Designing a minibinder for a peptidoglycan binding-like domain-containing protein

An exposed strand edge poses a double chemical problem: its backbone needs well-aligned hydrogen-bond partners to replace water, while the mixture of oily and charged side chains around it needs a complementary surface. The target here, a peptidoglycan binding-like domain-containing protein from unclassified Deltaproteobacteria, presents two such edges to a 64-residue minibinder. All structures and binding effects described below are computed, not measured.

Target sequence: MQFLDEKNNPLANQKYIIEIDGILSKGSTDGDGKIEQSIPPNARGGKIVIGELRDEYLLNFGHIDPIEEISGVQGRLNNLGYDCGLIDGVLGKQTKEALLAYQNDHGLNKSGDIDEETRRHLKEKHGS

Starting binder: MSISLIFYLPHPLRPGERARVTFRGRRETPDGEVEIERTFEVRARDGRIDLSEALRAVREALAQ

Predicted structure:
């Protein structure tokens, strides 16, 4: 049995996992390292992991949910440099820390929560 | 409307390297199918690839 020809290109013919807006898909790159994936026109973000070394890239597609949703608050905070991590719609510890940092930097009530003052300020500051 | 992301990554991106990304969009209208295709060069920065401007341009072109 011979395995030598499998080393033609580091990312050619490599398996990958791609996640877009929380939906996982699997695929393989072709001989040129091509990846083709259908995405929602209003995609928010994703991640792709490629190959045996599991090279990882975070993808920003730019859609932001309405400010009334936790995910919409997280998206705006991330865009303004207050890292919530994954936009998952969950008011977790990392999101609360980002909220506190935002509130502190902008002279808002330091609730660490999504209050109406913070929501309004965030929408205005982000511009949408 | 449907959009496909076509991404060429023959090797891991080094700092400052660019990847070629193509978006192919399709929209059905009463008068037929509208198709557009746009190719962009993008960089990975701290493991992040920003495709927001590219996708927005494709959506706007497809909606015309």
């Amino acid at each position: 049995m011979q395995f030598l020809d499998e080393k033609n290109n580091p990312l050619a013919n490599q398996k990958y996992i791609i996640e877009i807006d929380g939906i996982l898909s699997k695929g393989s790159t072709d001989g040129d390292g091509k990846i083709e994936q259908s995405i929602p026109p209003n995609a928010r973000g994703g991640k792709i992991v490629i190959g045996e070394l599991r090279d990882e890239y975070l993808l920003n597609f730019g859609h932001i949910d309405p400010i009334e949703e936790i995910s919409g608050v997280q998206g705006r905070l991330n865009n303004l440099g207050y890292d919530c991590g994954l936009i998952d719609g969950v008011l977790g510890k990392q999101t609360k820390e980002a909220l506190l940092a935002y509130q502190n930097d902008h002279g808002l009530n330091k609730s660490g929560d999504i209050d109406e003052e913070t929501r309004r300020h965030l929408k205005e500051k982000h511009g949408s | 409307m449907s959009i496909s992301l076509i991404f060429y990554l023959p090797h891991p991106l080094r700092p400052g390297e660019r990847a070629r990304v193509t978006f192919r969009g399709r929209r059905e209208t009463p008068d037929g199918e509208v198709e557009i295709e746009r190719t962009f060069e993008v960089r990975a920065r701290d493991g992040r690839i920003d495709l927001s401007e590219a996708l927005r341009a494709v959506r706007e072109a497809l909606a015309q």

In the starting model, binder residues 3 to 9 pair with the target backbone from Ile39 back to Gly33, and binder residues 47 to 52 pair with target Leu58 and Asn60. Each variant is made from, and compared with, the current lead, initially this starting design. Swaps always refer to binder positions.

The first variant is L51Y/S52Y. Both original residues make backbone hydrogen bonds with target Asn60, and Leu51 also rests against target Leu59 and Phe61. The modelled interface deteriorates. Binder Tyr52 reaches target Phe61, Gly62, Ile64 and His126 and bonds to Ser128, but binder Leu13 loses its hydrogen bond to target Tyr57. Accommodating two rings may shift the binder at a cost elsewhere.

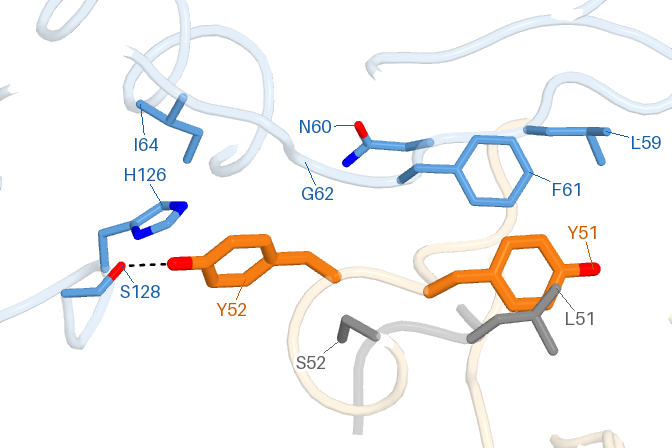
L51Y/S52Y near target Asn60, Phe61 and His126, with old side chains in gray, new ones in orange and target residues in blue. Only one of the repeated predictions is pictured each time, with dashes for its possible hydrogen bonds; a bond that most other predictions lack is treated as absent in the text.

F7Y adds a hydroxyl to binder Phe7, which lies against target Ile35 and pairs with its backbone. The swap is predicted to be severely damaging. No reliable bound arrangement emerges, possibly because the hydroxyl would enter a nonpolar space without a hydrogen-bond partner.

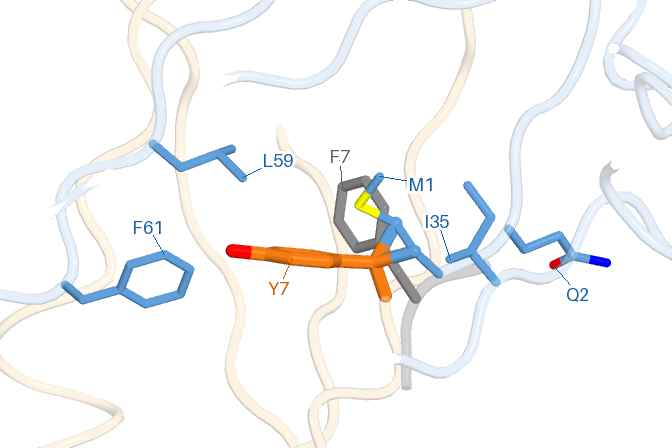
F7Y with target Ile35, Leu59 and Phe61.

R48T/L51E changes binder Arg48, which leans on target Leu58, and Leu51, which contacts target Leu59 and Phe61. The predicted effect is strongly negative, and the binder's placement becomes uncertain. Burying a carboxylate among hydrophobic residues is a plausible cause, though the threonine may contribute.

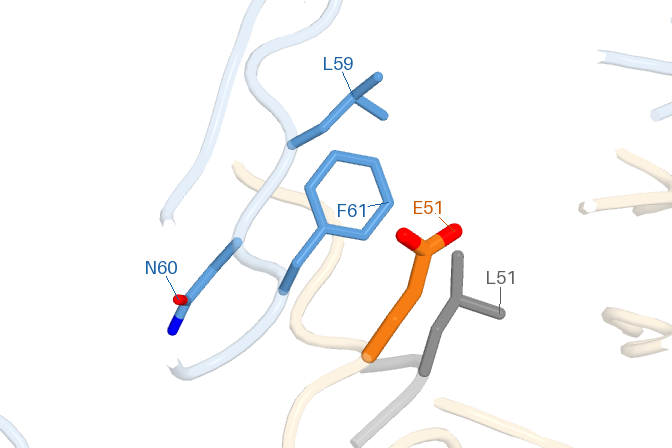
L51E beside target Leu59, Asn60 and Phe61.

In I6P/S52P, prolines replace binder Ile6, which touches target Lys34 and Glu36, and Ser52, a backbone partner of target Asn60. This is expected to hurt badly. The model yields no convincing complex. Proline lacks an amide hydrogen and restricts the backbone, so either swap could disrupt a pairing segment.

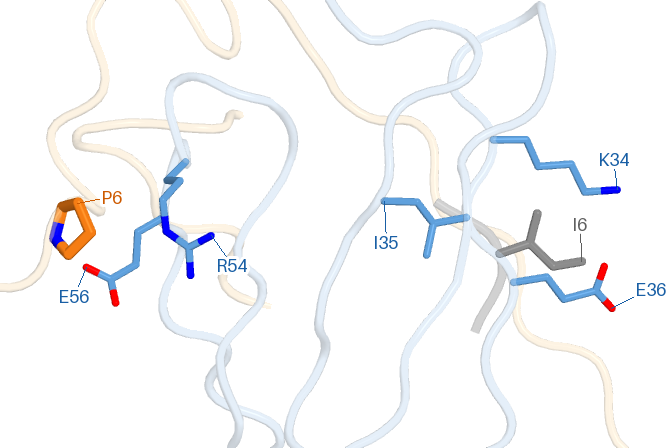
I6P overlaid on the current lead's pose, near target Lys34, Ile35 and Glu36.

L9K/D50S alters binder Leu9, which pairs with target Gly33 and touches Tyr57, and binder Asp50, which hydrogen-bonds to target Asn60. The pair is expected to reduce affinity sharply. There is no dependable pose to inspect, but the lysine's charge may be poorly suited to the largely nonpolar space around target Ile35 and Tyr57. The serine's share is unknown.

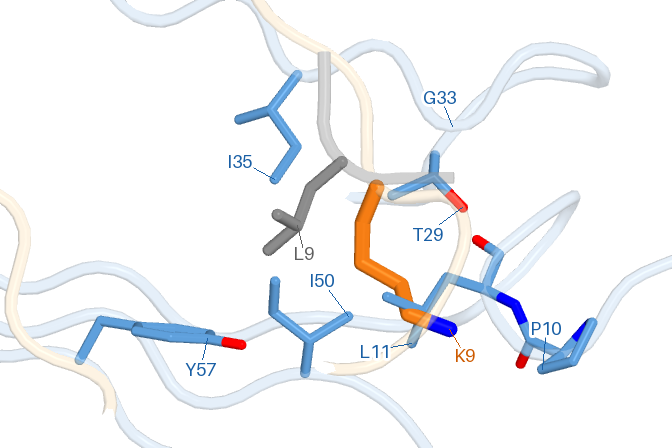
L9K superimposed on the current lead's pose, among target Leu11, Gly33, Ile35 and Tyr57.

S4L/L5V changes two neighbours. Binder Ser4 only grazes target Glu36, Gln37 and Ser38, while binder Leu5 pairs with target Gln37 and touches Phe61. The modelled interface improves, and this variant becomes the current lead. Leu4 now lies along target Glu36 and Gln37, and Val5 keeps the backbone bond while resting against Gln37. Leucine may cover the carbon stems of these polar side chains, and valine favors strand geometry, so either could supply the gain.

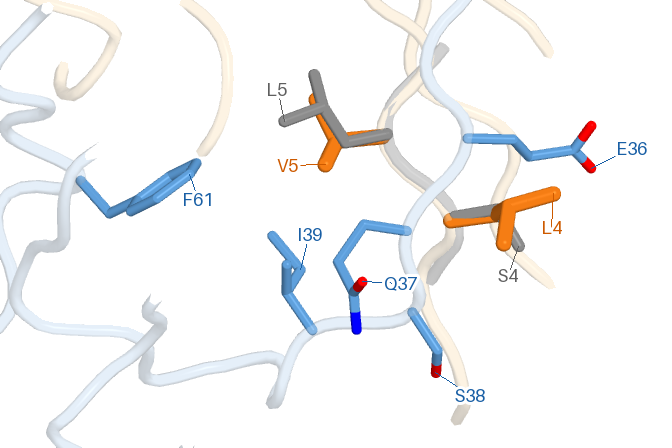
S4L/L5V with target Glu36, Gln37, Ile39 and Phe61.

Y8R/L55W replaces binder Tyr8, in contact with target Asp32, and binder Leu55, which reaches from the helix to target Ile39 and Phe61. The combination is predicted to be highly damaging. The binder cannot be placed with confidence. Tryptophan may be too bulky for the leucine's space, although the arginine cannot be excluded as a cause.

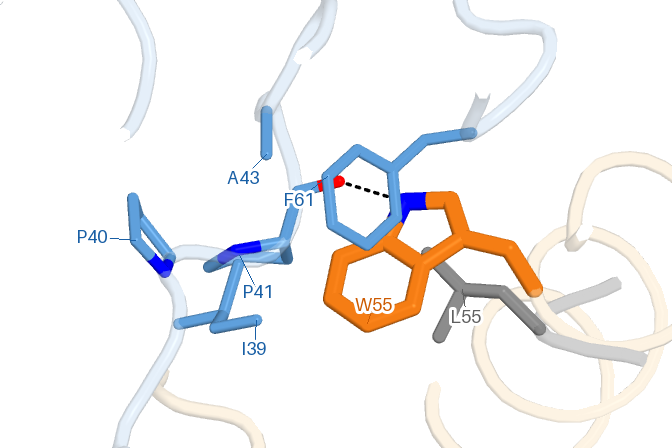
L55W near target Ile39, Pro41 and Phe61.

F23M exchanges a ring on the binder's second strand, in contact with target Phe61, for a flexible chain. The predicted effect is positive, and the swap is carried forward. Met23 only brushes Phe61, and binder Val5 no longer rests against target Gln37, so the contacts do not explain the gain. Easier packing within the binder is one possibility.

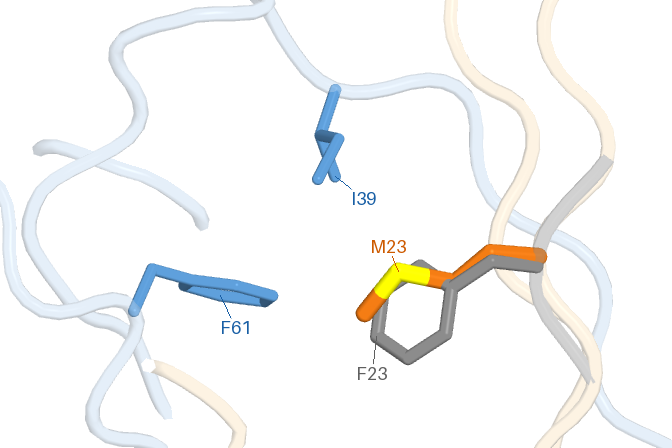
F23M beside target Ile39 and Phe61.

M1S/Y8H changes binder Met1, which touches target Pro41, and binder Tyr8, which in the current lead lies against target Lys34. Together they are predicted to be advantageous, and both are kept. Ser1 makes little contact, His8 stays against Lys34, and binder Leu51 gains contact with target Leu59, while binder Asp50 loses its bond to target Asn60. A subtle reseating may be responsible, but neither swap can be credited alone.

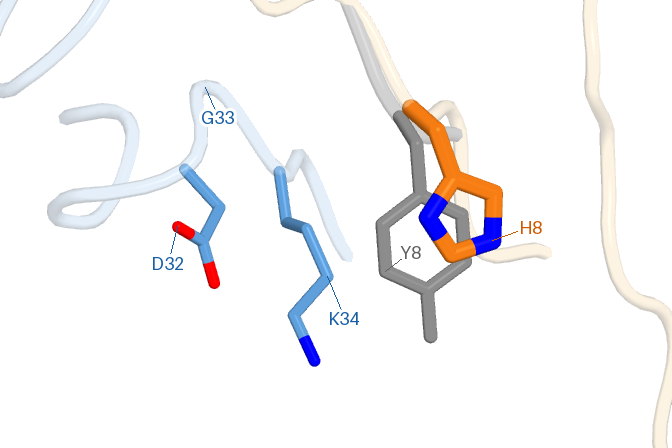
Y8H with target Asp32, Gly33 and Lys34.

I49E/D50E acts on the second pairing segment. Binder Ile49 sits against target Tyr57 and Leu59 and makes backbone bonds with Leu58 and Asn60, whereas binder Asp50 now scarcely reaches Asn60. The modelled interface deteriorates drastically, leaving no trustworthy pose. A likely reason is the cost of stripping water from a charge placed where isoleucine fits a hydrophobic patch.

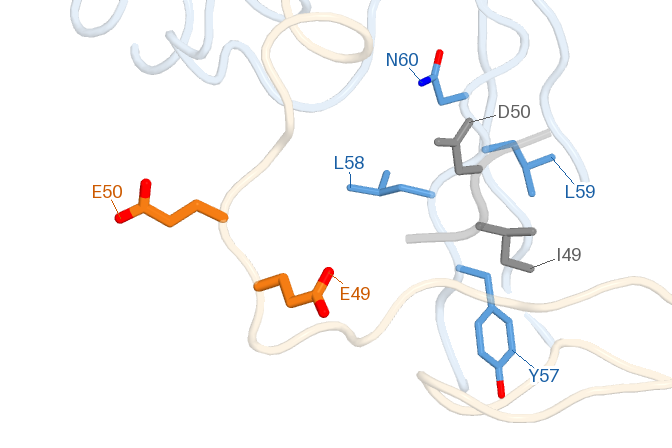
I49E/D50E overlaid on the current lead's pose, along target Tyr57 to Asn60.

H11L swaps a binder loop histidine that is only marginally in contact with target Asn9 and Leu11. It is expected to reduce affinity. The new leucine meets target Tyr57, but binder Pro10 loses its backbone bond with target Leu11, and binder Pro12 leaves target Leu11 and Asp55. The loop appears to rearrange around the leucine, giving up more than it gains.

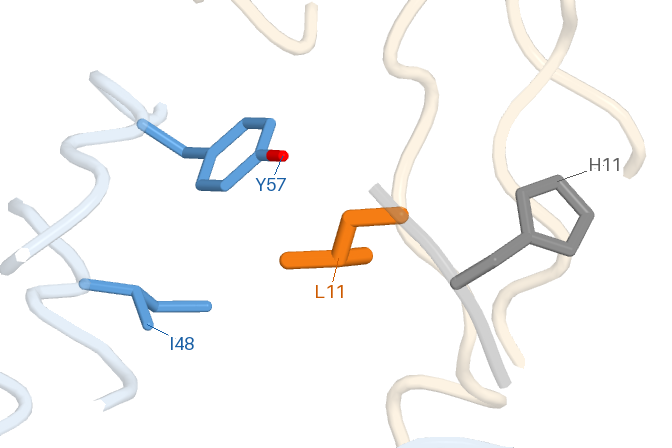
H11L near target Ile48 and Tyr57, with the earlier binder laid onto the variant's pose.

D50E, now alone, lengthens the binder aspartate that skims target Asn60. It is predicted to be tolerated, with about no change, so the current lead stays. Glu50 hydrogen-bonds to Asn60, a bond that may merely replace one with water. This result points to I49E as the damaging part of the earlier pair.

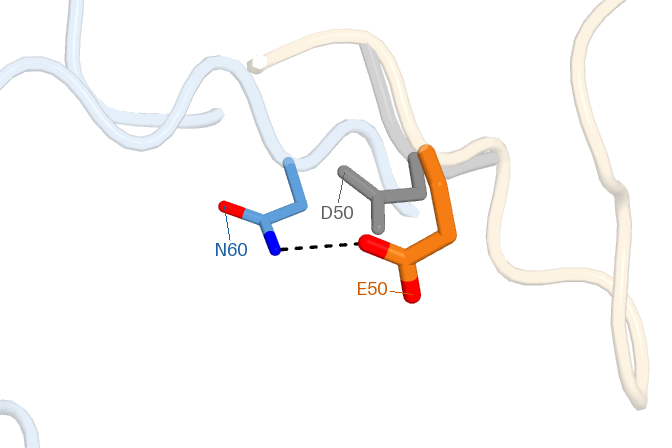
D50E beside target Asn60.

G47M adds a side chain to binder Gly47, a backbone partner of target Leu58. The predicted effect is roughly neutral, and the swap is not adopted. Met47 keeps the backbone bond and touches target Tyr57. That contact may be offset by the loss of glycine's conformational freedom, or by binder Pro12 parting from target Asp55.

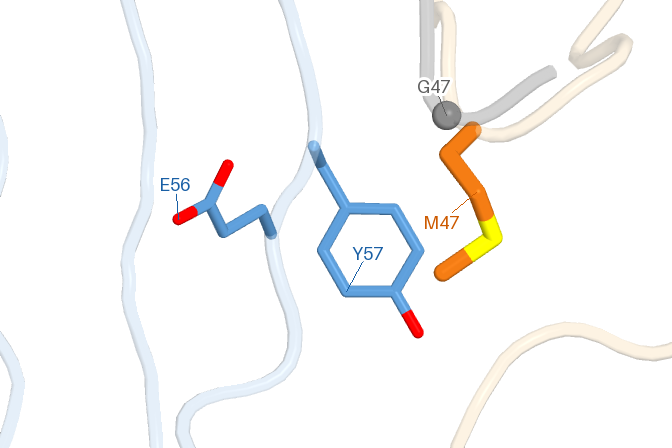
G47M with target Glu56 and Tyr57.

L13P replaces binder Leu13, which both rests on target Tyr57 and bonds to it through its own backbone. The swap is expected to hurt greatly. Pro13 still touches the tyrosine, but the hydrogen bond disappears, probably because proline has no amide hydrogen to donate. Binder Ile3 also loses its packing against target Ile39.

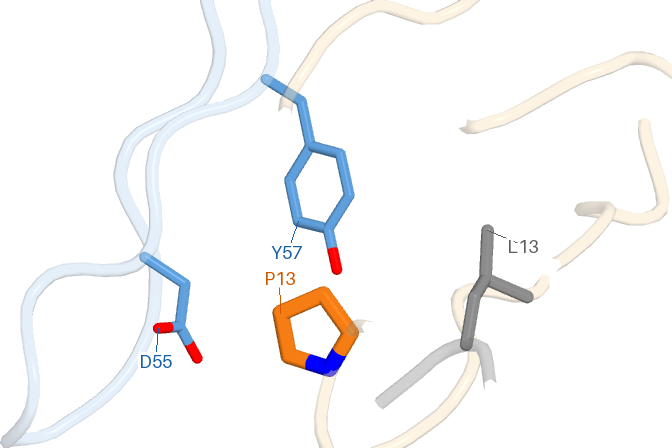
L13P near target Asp55 and Tyr57.

V5A/I6T trims binder Val5, which pairs with target Gln37 and now touches Ile39, and binder Ile6, which lies across target Lys34 and Glu36. The predicted effect is negative. Both new residues retain those contacts, but binder Ile3 no longer nestles against target Ile39 and Pro41, and binder Arg59 moves its hydrogen bond from target Pro41 to Pro40. Smaller side chains may support this end of the strand less well.

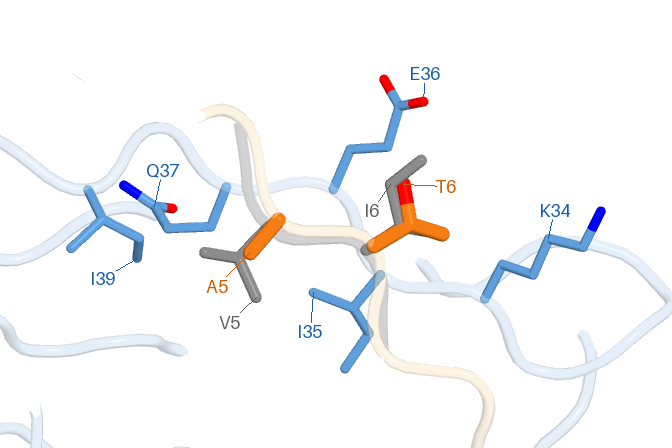
V5A/I6T along target Lys34, Glu36, Gln37 and Ile39.

L4E/S52A changes binder Leu4, which touches target Gln37, and binder Ser52, which pairs with target Asn60. The variant is predicted to be damaging. Ala52 preserves the backbone bond, but Glu4 sits close to target Glu36, and binder Ile3 and Arg59 lose interactions with target Pro41. Repulsion between the carboxylates is a reasonable explanation, though the alanine is not tested alone.

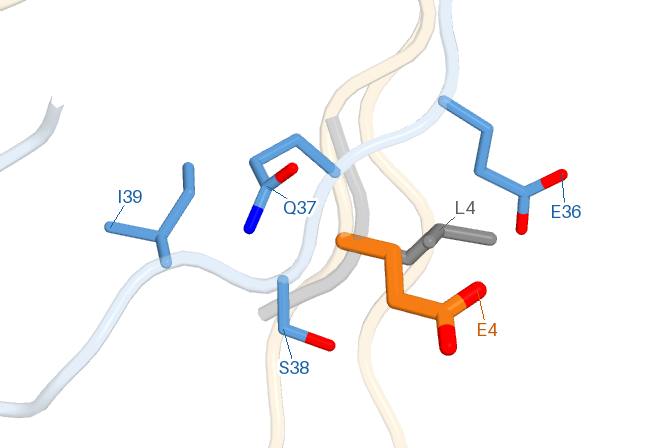
L4E beside target Glu36, Gln37 and Ser38.

The best design overall carries M1S/S4L/L5V/Y8H/F23M. Its interface is modelled with confidence, and it is predicted to be far better than the starting design.

Final binder: SSILVIFHLPHPLRPGERARVTMRGRRETPDGEVEIERTFEVRARDGRIDLSEALRAVREALAQ

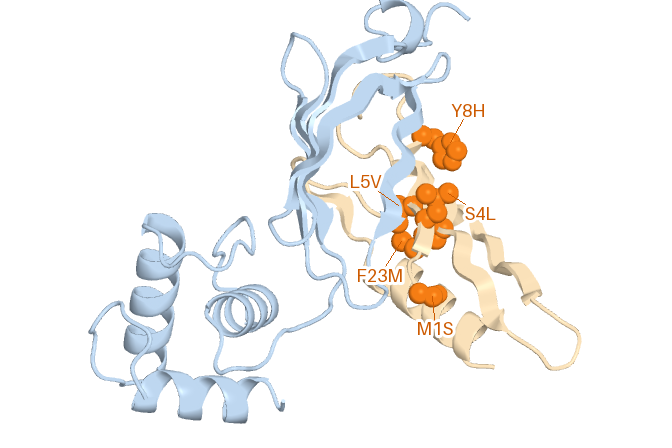
The whole final complex, with the target in pale blue, the binder in pale orange and side chains that differ from the start as orange spheres.

For this target, the predictions favor a binder that preserves backbone pairing along both edges. Binder positions 3, 5, 7 and 9 pair with target Ile39, Gln37, Ile35 and Gly33, while positions 47, 49, 51 and 52 engage target Leu58 and Asn60. Further hydrogen bonds join binder Pro10, Leu13 and Arg59 to target Leu11, Tyr57 and Pro41, respectively.

Between the edges, the favored side chains are nonpolar and closely fitted: phenylalanine at binder position 7 against target Ile35, Ile48 and Leu59, isoleucine at 49 against target Tyr57 and Leu59, and leucines at 51 and 55 against target Phe61. Methionine is preferred to phenylalanine at 23. Binder Leu4 with Val5, and Ser1 with His8, are favored as pairs, while position 47 accepts methionine and 50 accepts glutamate without clear benefit.

The predictions argue most directly against a hydroxyl on the binder's ring at 7, a negative charge at 49, proline at 13 and leucine at 11. With less certainty, because the swaps come in pairs, they also disfavor acids at 4 and 51, lysine at 9, prolines at 6 and 52, large aromatics at 51, 52 and 55, and further trimming of 5 and 6. An added side-chain contact appears to be a poor trade when it costs an existing backbone hydrogen bond.